The binder covers a patch of Hypoxic response protein 1, from Eubacteriales, formed by helices and their adjoining loops. Nonpolar side chains lie among charged ones there, and the loops expose backbone groups that can form hydrogen bonds.

Target sequence: MKIKDIMTRQVASLNAEDNVERAAELMREYNVGSIPICDGEKVIGIITDRDIVLRSVVDGENCKLQKARDIMTSNPVCGTTDMDVDEVARLMSERQIRRLPIVENGKLVGIVSLGDIAVEPTIKDEAGEALSDISEPSIPSF

Starting minibinder sequence: SLSEARKREIRKILYLLSIRQTPEEKERIMASLDWDSMPEDKREIFLEIFLGDVDEEEAERVLSQ

Folding the sequences together gives this model.
Amino acid sequence: MKIKDIMTRQVASLNAEDNVERAAELMREYNVGSIPICDGEKVIGIITDRDIVLRSVVDGENCKLQKARDIMTSNPVCGTTDMDVDEVARLMSERQIRRLPIVENGKLVGIVSLGDIAVEPTIKDEAGEALSDISEPSIPSF
Amino acid sequence: SLSEARKREIRKILYLLSIRQTPEEKERIMASLDWDSMPEDKREIFLEIFLGDVDEEEAERVLSQ
């Protein structure tokens, strides 16, 4: 199964010049903890809710409004559309990533969460059916 | 000291983040802060907005800035 088959294609993103306030608005609107930052279609950074508190609110200059470029993490880890789901899961686990941008030719085309990967309803349903059909074995002993 | 424009921005940002956070997530964020070295006006906004109970009227005012 390829990651492109399960990724979210409608990705809320911002550009480097957007105010940090706008990132907080999108996080509430879409109920997400991180927002990709783009230059045109290219992913150049990621901004998290924790980074906003620590870098913008606590540590930022007291008298000026901040931009996404001021607090984003540059050069974020991204997946590609041709990666298998298990490859993406391993990458996210190794790098401690909860939401991974997915790119094609450097362009943002989707995003995947750990929740999207962890759901296995087909396997769960098949296991349930197999268990319900199993009768008690009655092999005679000697 | 914070400018009035910056205070409005911080209030809105902290409110928007606070409504997404569970009590446990808020505790983790607060534990990472150097509270004693934080400027007084920032501490007051944290107490009011991030930790406080923001009613619907105050929320509308904060969001409409």

All structures and binding effects here, however plausible, are computed predictions and not measurements. Each design is made from the running best, initially the starting sequence, and its substitutions are dropped unless it takes over that role. Substituted residues belong to the binder, and the partners they touch belong to the target.

The first design changes Ile10 to Met, Ser32 to Arg and Leu63 to Lys. The old residues only graze the target: Ile10 at Val57, Ser32 at Arg50 and Leu54, and Leu63 at Arg28. With these substitutions, affinity will probably decrease. No reliable bound structure emerges, perhaps because two new positive charges sit near target arginines.

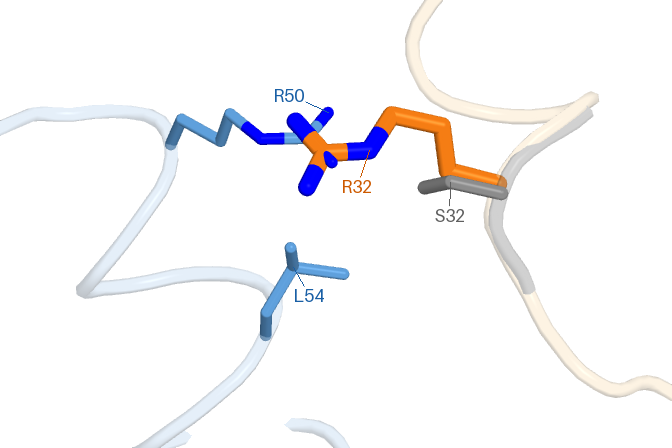
Ser32 to Arg, overlaid on the earlier pose near target Arg50 and Leu54, with the old side chain gray, the new one orange and target residues blue. These views use one predicted model apiece and draw its polar contacts as dashes; the text counts only contacts that most of the models share.

Next come Leu14 to Val, Leu17 to Glu and Arg20 to His. Leu14 rests on Val57, and Leu17 on Ala24, Asp49 and Ile52. Arg20 lies against Met27 and Val32, hydrogen-bonds to Asn31 and the Val32 backbone, and forms a salt bridge with Asp49. The set is predicted to weaken affinity. Its placement is uncertain, and target Asp49 may suffer from both losing a positive partner and gaining a negative neighbour.

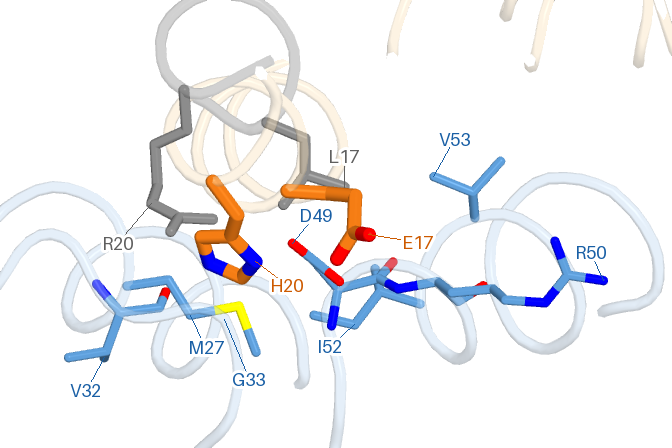
Arg20 to His and Leu17 to Glu, overlaid on the earlier pose near target Met27, Val32, Asp49 and Ile52.

Leu17 to His, alone, replaces the leucine touching Ala24, Asp49 and Ile52. Set against the running best, this variant is a weaker binder in the prediction. It finds no dependable pose, suggesting that a polar ring suits this partly nonpolar site poorly.

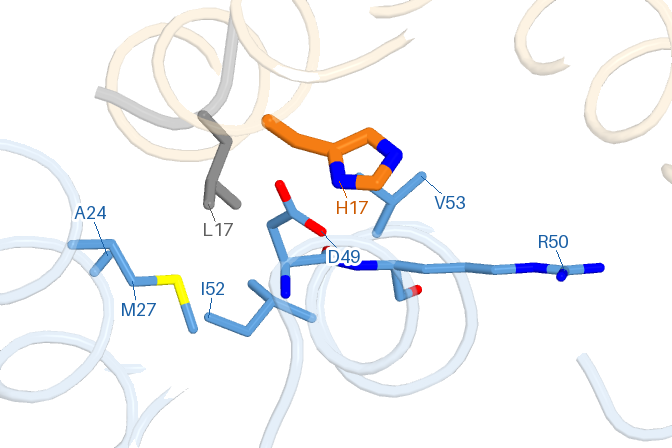
Leu17 to His, with target Ala24, Asp49 and Ile52.

Another design combines Leu2 to Phe, Phe46 to Glu and Leu63 to Phe. Leu2 touches Asn62, Phe46 covers Val53, Val57 and Val58, and Leu63 brushes Arg28. Carrying these, the binder is expected to attach less firmly. Its position is unresolved. Burying a charge against valines is a likely cost, though that substitution is not isolated.

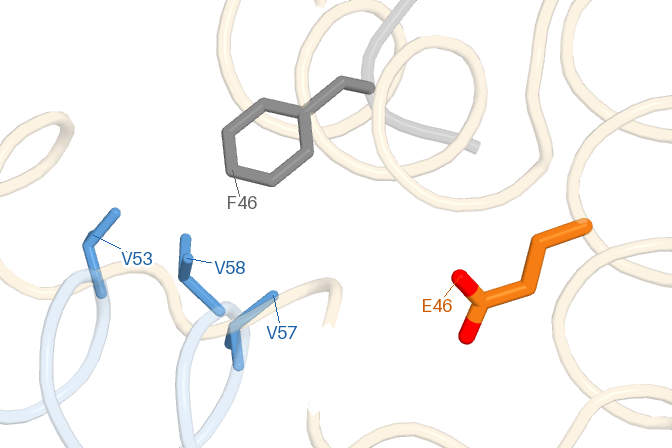
Phe46 to Glu, overlaid on the earlier pose beside target Val53, Val57 and Val58.

Ile13 to Trp, Leu16 to Tyr and Gln21 to Tyr introduce aromatic rings. Ile13 contacts Val20 and Glu21, Leu16 contacts Ala24, Glu25 and Arg28, and Gln21 hydrogen-bonds to Asp49. In this case affinity will probably fall. No convincing complex forms, possibly because the rings crowd the target helix.

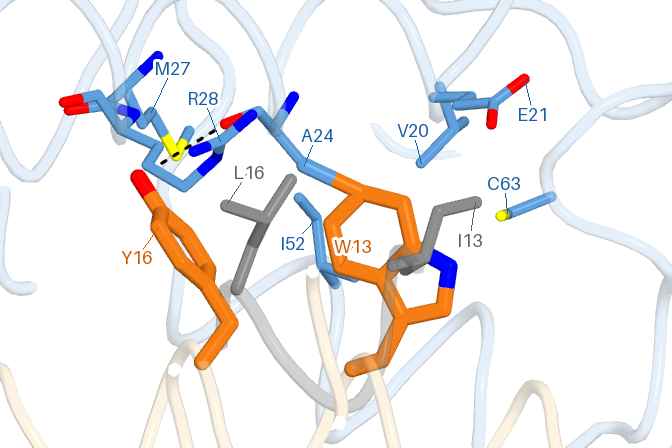
Ile13 to Trp and Leu16 to Tyr, with target Val20, Glu21, Ala24 and Arg28.

Now Ile13 to Val joins Ile19 to Leu and Ser32 to Glu. Ile13 lies on Val20 and Glu21, Ile19 on Arg28, and Ser32 just reaches Arg50 and Leu54. The combination greatly improves predicted affinity and becomes the running best. Val13 fits against Glu21, Ala24 and Ile52, Leu19 keeps Arg28, and Glu32 meets Leu54 and forms a salt bridge with Arg50. Binder Ser3 also gains contacts with target Asn62 and Cys63. Charge pairing and a closer fit may both contribute.

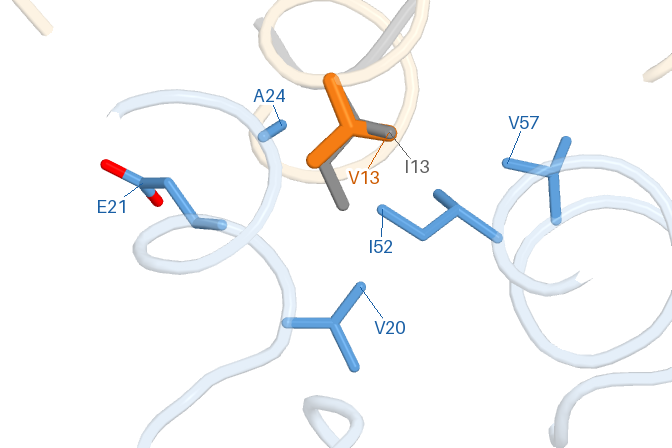
Ile13 to Val, with target Val20, Glu21, Ala24 and Ile52.

Leu2 to Phe, Leu16 to Phe and Leu17 to Trp follow. Leu2 touches Asn62, Leu16 spans Ala24, Glu25 and Arg28, and Leu17 meets Asp49 and Ile52. This variant is modelled as a much weaker binder. It has no trustworthy pose, plausibly because the interface cannot accommodate the added bulk.

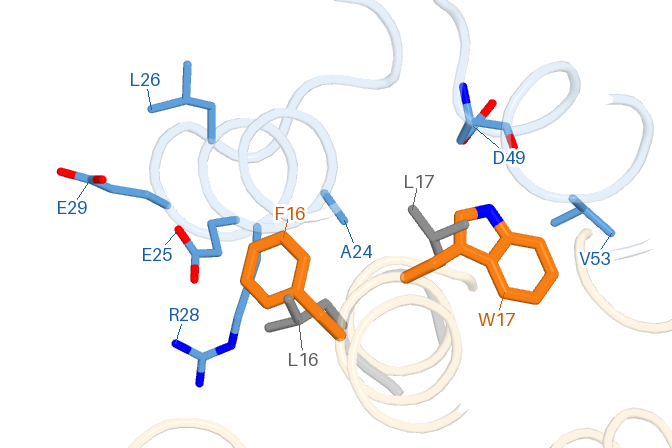
Leu17 to Trp and Leu16 to Phe, overlaid on the earlier pose near target Ala24, Glu25, Arg28 and Asp49.

Lys42 to Leu replaces an amine that hydrogen-bonds to the backbone of Val57, Val58 and Gly60. With it, the binder is expected to attach far less firmly. Leu42 touches only Val58, and binder Leu2 and Ser3 lose target Asn62. In this setting, the new packing apparently fails to repay the lost hydrogen bonds.

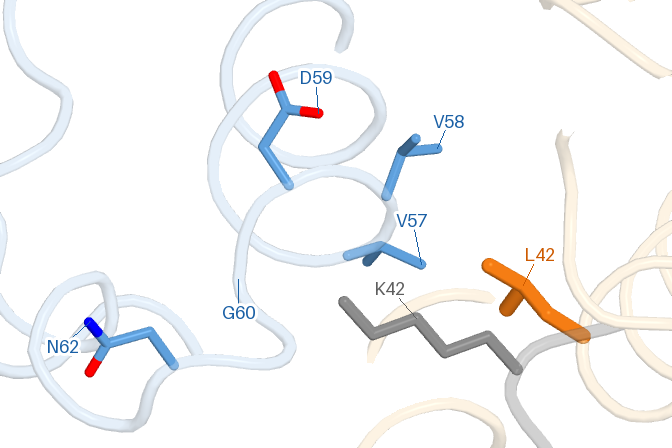
Lys42 to Leu, with target Val57, Val58, Gly60 and Asn62.

Glu9 to Ser shortens a side chain that rests on Leu65 and hydrogen-bonds to the Gln66 backbone. Affinity will probably decrease sharply. Ser9 bonds to the Cys63 backbone instead, while binder Leu2 and Ser3 release target Asn62. The rearranged loop contacts seem a poor exchange here.

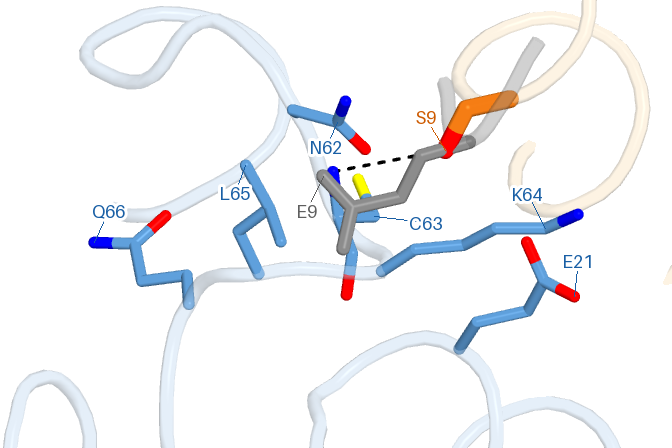
Glu9 to Ser, with target Asn62, Cys63, Leu65 and Gln66.

The next design has Lys12 to Leu, Val13 to Ile and Leu19 to Met. Lys12 forms salt bridges with Glu21 and Glu25, Val13 touches Glu21, Ala24 and Ile52, and Leu19 touches Arg28. Together they are computed to weaken affinity greatly. No clear binding arrangement emerges. Leaving the target glutamates without their lysine is one plausible cause.

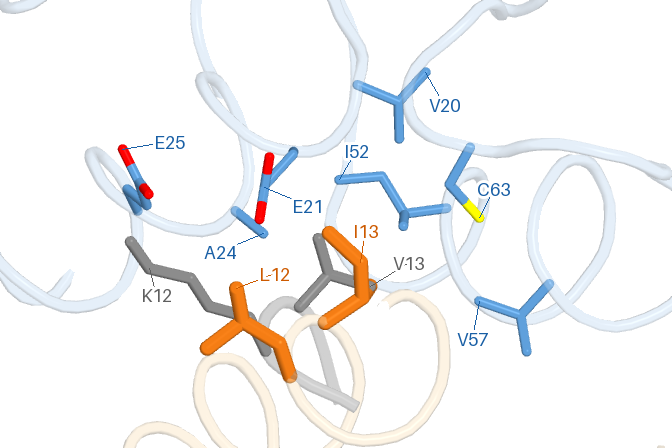
Val13 to Ile and Lys12 to Leu, with target Glu21, Ala24, Glu25 and Ile52.

Arg28 to Asp, Glu32 to Trp and Phe46 to Met come together. Binder Arg28 sits near the like-charged target Arg98, Glu32 pairs with Arg50 and touches Leu54, and Phe46 covers Val53, Val57 and Val58. This variant is predicted to be a far weaker binder. Its pose is undetermined. Losing the salt bridge and the aromatic cover may outweigh any relief from repulsion.

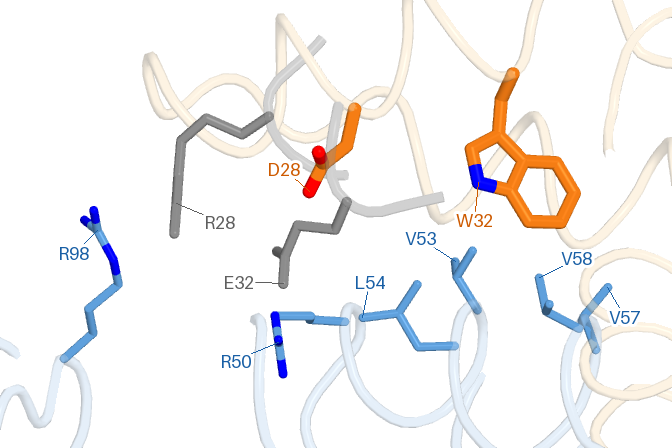
Glu32 to Trp and Arg28 to Asp, overlaid on the earlier pose near target Arg50, Leu54 and Arg98.

Leu63 to Ile alters a residue that currently makes no consistent target contact. Carrying it, the binder is expected to attach more firmly, and this becomes the running best. Ile63 only skims target Arg28, so the contacts do not explain the gain.

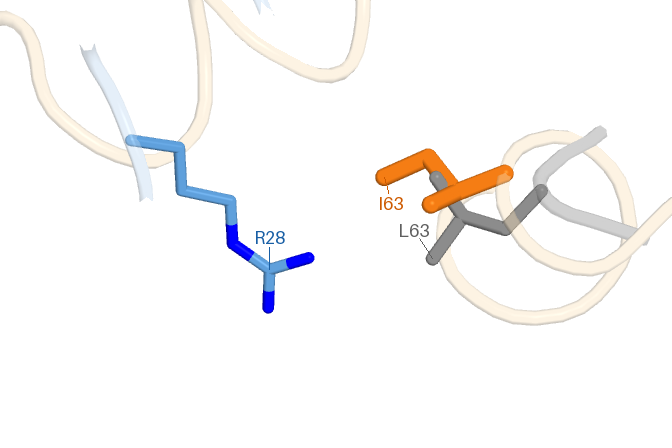
Leu63 to Ile, with target Arg28.

Glu9 to Ser returns on this background, where Glu9 still touches Leu65 and the Gln66 backbone. Affinity will probably drop. Ser9 hydrogen-bonds to Asn62 and the Cys63 backbone, but binder Leu2 and Ser3 lose loop contacts. Again, serine alone seems unable to compensate for what it displaces.

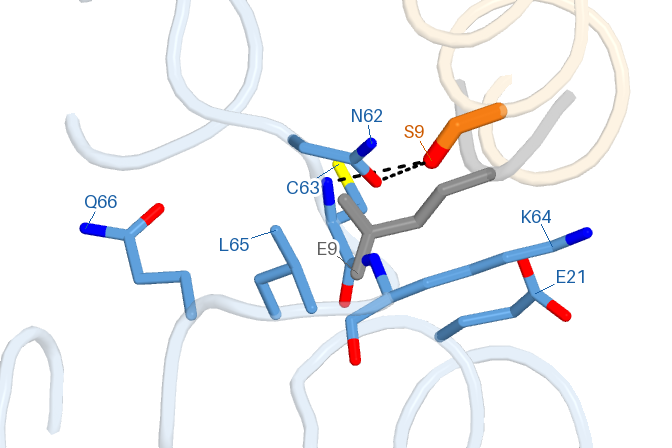
Glu9 to Ser, with target Asn62, Cys63, Leu65 and Gln66.

Val13 to Phe enlarges a residue now touching Glu21 and Ala24. It greatly weakens computed affinity. Phe13 reaches Val20, Glu21, Ile52 and Val57 but leaves Ala24, and binder Leu2 and Ser3 lose loop contacts. The ring probably shifts the binder's helix, so touching more residues need not mean fitting better.

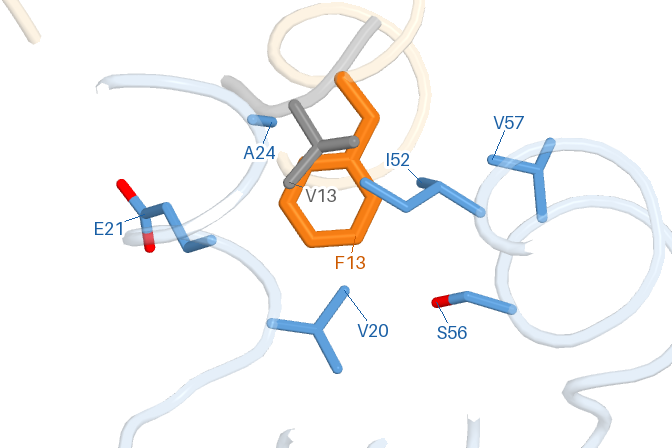
Val13 to Phe, with target Val20, Glu21, Ala24, Ile52 and Val57.

Glu9 to Met, Leu16 to Val and Arg20 to Asn are next. Glu9 holds Leu65 and Gln66, Leu16 spans Ala24, Glu25 and Arg28, and Arg20 engages Met27, Asn31, Val32 and Asp49. The variant is a much weaker binder by prediction. It adopts a different pose in which none of the new residues keeps a stable contact, suggesting that the old ones help position the helix.

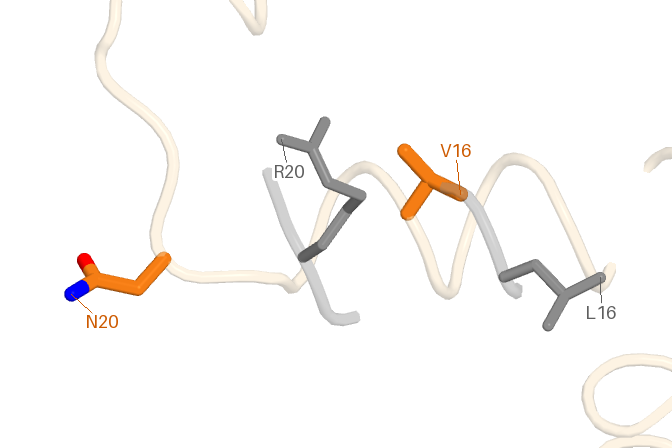
Arg20 to Asn and Leu16 to Val, with the old binder overlaid on the new pose and no target residue near enough to draw.

Glu9 to Ser, Gln21 to Met and Lys42 to Leu are then combined. Glu9 contacts Leu65 and Gln66, Gln21 hydrogen-bonds to Asp49, and Lys42 bonds to the backbone of Val57, Val58 and Gly60. With all three, the binder is expected to attach more firmly, making this the running best. Ser9 hydrogen-bonds to Asn62 and the backbone of Cys63 and Lys64, Met21 rests on Asp49, and Leu42 covers Val57 and Val58. Binder Leu2, Arg6 and Ile10 gain target Gly60. Ser9 and Leu42 each fared worse alone, so they may cooperate around this loop or depend on Met21, which is never tested separately.

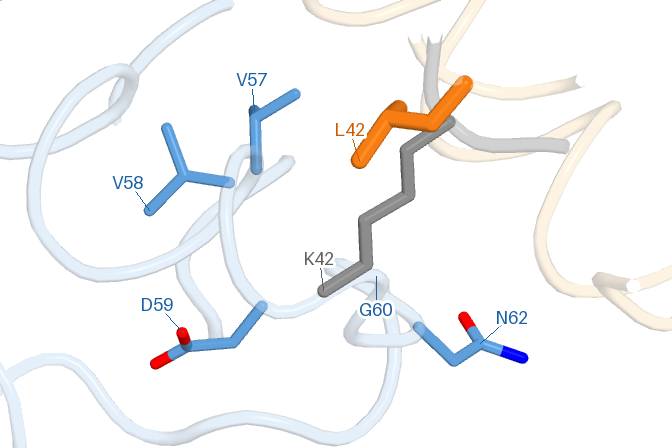
Lys42 to Leu, with target Val57, Val58, Gly60 and Asn62.

Leu16 to Val, Met21 to Arg and Glu32 to Gln follow. Leu16 touches Ala24, Glu25 and Arg28, Met21 touches Asp49, and Glu32 engages Arg50 and Leu54. Affinity will probably decrease steeply. Val16 loses Glu25, Arg21 pairs with Asp49 but approaches the positive Arg98, and Gln32 holds Arg50 by a hydrogen bond in place of a salt bridge. Thinner packing and poorer charge matching may share the cost.

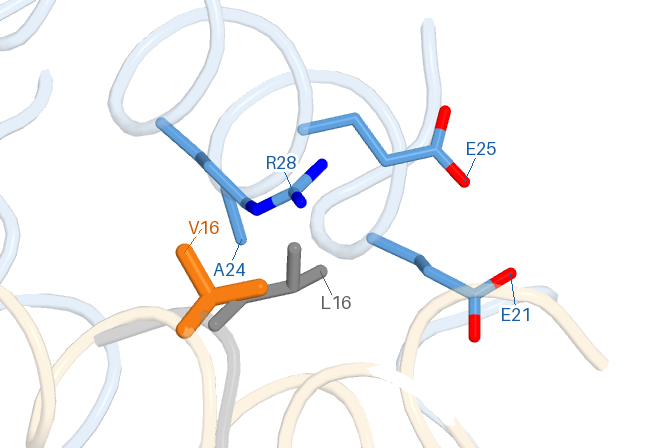
Leu16 to Val, with target Ala24, Glu25 and Arg28.

Another design makes Ser9 to Asp, Leu17 to Ala and Leu19 to Gln. Ser9 bonds to Asn62, Cys63 and Lys64, Leu17 touches Ala24, Asp49 and Ile52, and Leu19 touches Arg28. The set weakens predicted affinity. Asp9 forms a salt bridge with Lys64 but loses the loop hydrogen bonds and nears the negative Glu21. Ala17 gives up Ala24, while Gln19 keeps Arg28. The new bridge apparently cannot offset these losses.

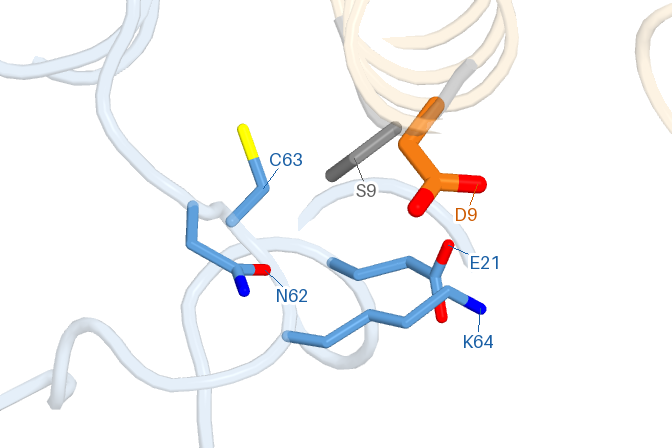
Ser9 to Asp, with target Glu21, Asn62, Cys63 and Lys64.

Arg20 to Tyr comes with Glu32 to Gly and Leu42 to Ile. Arg20 contacts Met27, Arg28, Asn31 and Val32 and pairs with Asp49, Glu32 engages Arg50 and Leu54, and Leu42 covers Val57 and Val58. Against the running best, this variant is modelled as a weaker binder. Tyr20 packs broadly and hydrogen-bonds to Asp49 and the Val32 backbone, Gly32 loses contact, and Ile42 trades Val58 for Gly60. The missing salt bridges are a likely reason.

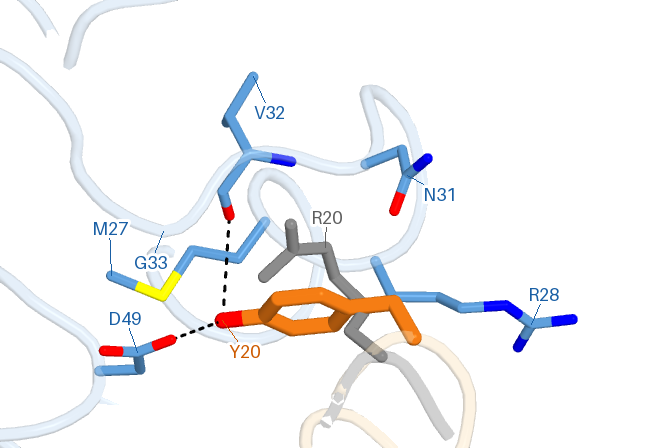
Arg20 to Tyr, with target Met27, Arg28, Asn31, Val32, Gly33 and Asp49.

The overall best therefore carries Glu9 to Ser, Ile13 to Val, Ile19 to Leu, Gln21 to Met, Ser32 to Glu, Lys42 to Leu and Leu63 to Ile. It is predicted to bind far better than the start, with a confidently modelled interface.

Final sequence: SLSEARKRSIRKVLYLLSLRMTPEEKERIMAELDWDSMPEDLREIFLEIFLGDVDEEEAERVISQ

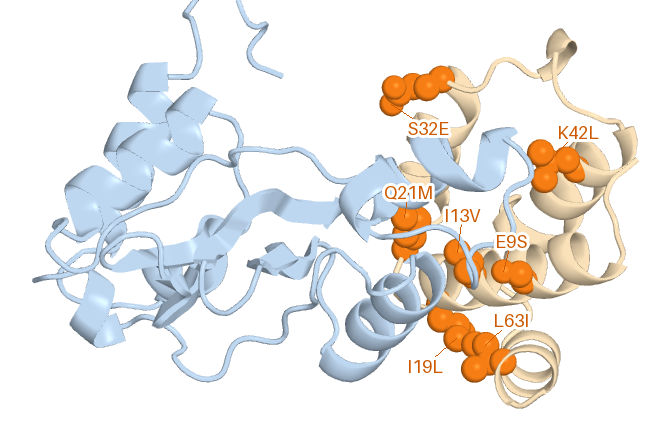
The final complex, with the target pale blue, the binder pale orange and side chains that differ from the start as orange spheres.

For this target, the predictions favor modest aliphatic side chains along the binder's first helix: valine at 13 and leucine at 16 and 17, around target Ala24. They favor binder Phe46 over target Val53, Val57 and Val58. They also favor complementary charges, with binder Lys12 facing Glu21 and Glu25, Arg20 facing Asp49, and Glu32 facing Arg50, though these are only ever changed in combination. Binder Ser9, bonding to the target's Asn62 loop, and Leu42, on its valines, are favored only as a set with Met21. The changes to avoid, on these predictions, are large rings at binder positions 13, 16 and 17, polar residues at 17 or 46, and removal of those salt bridges.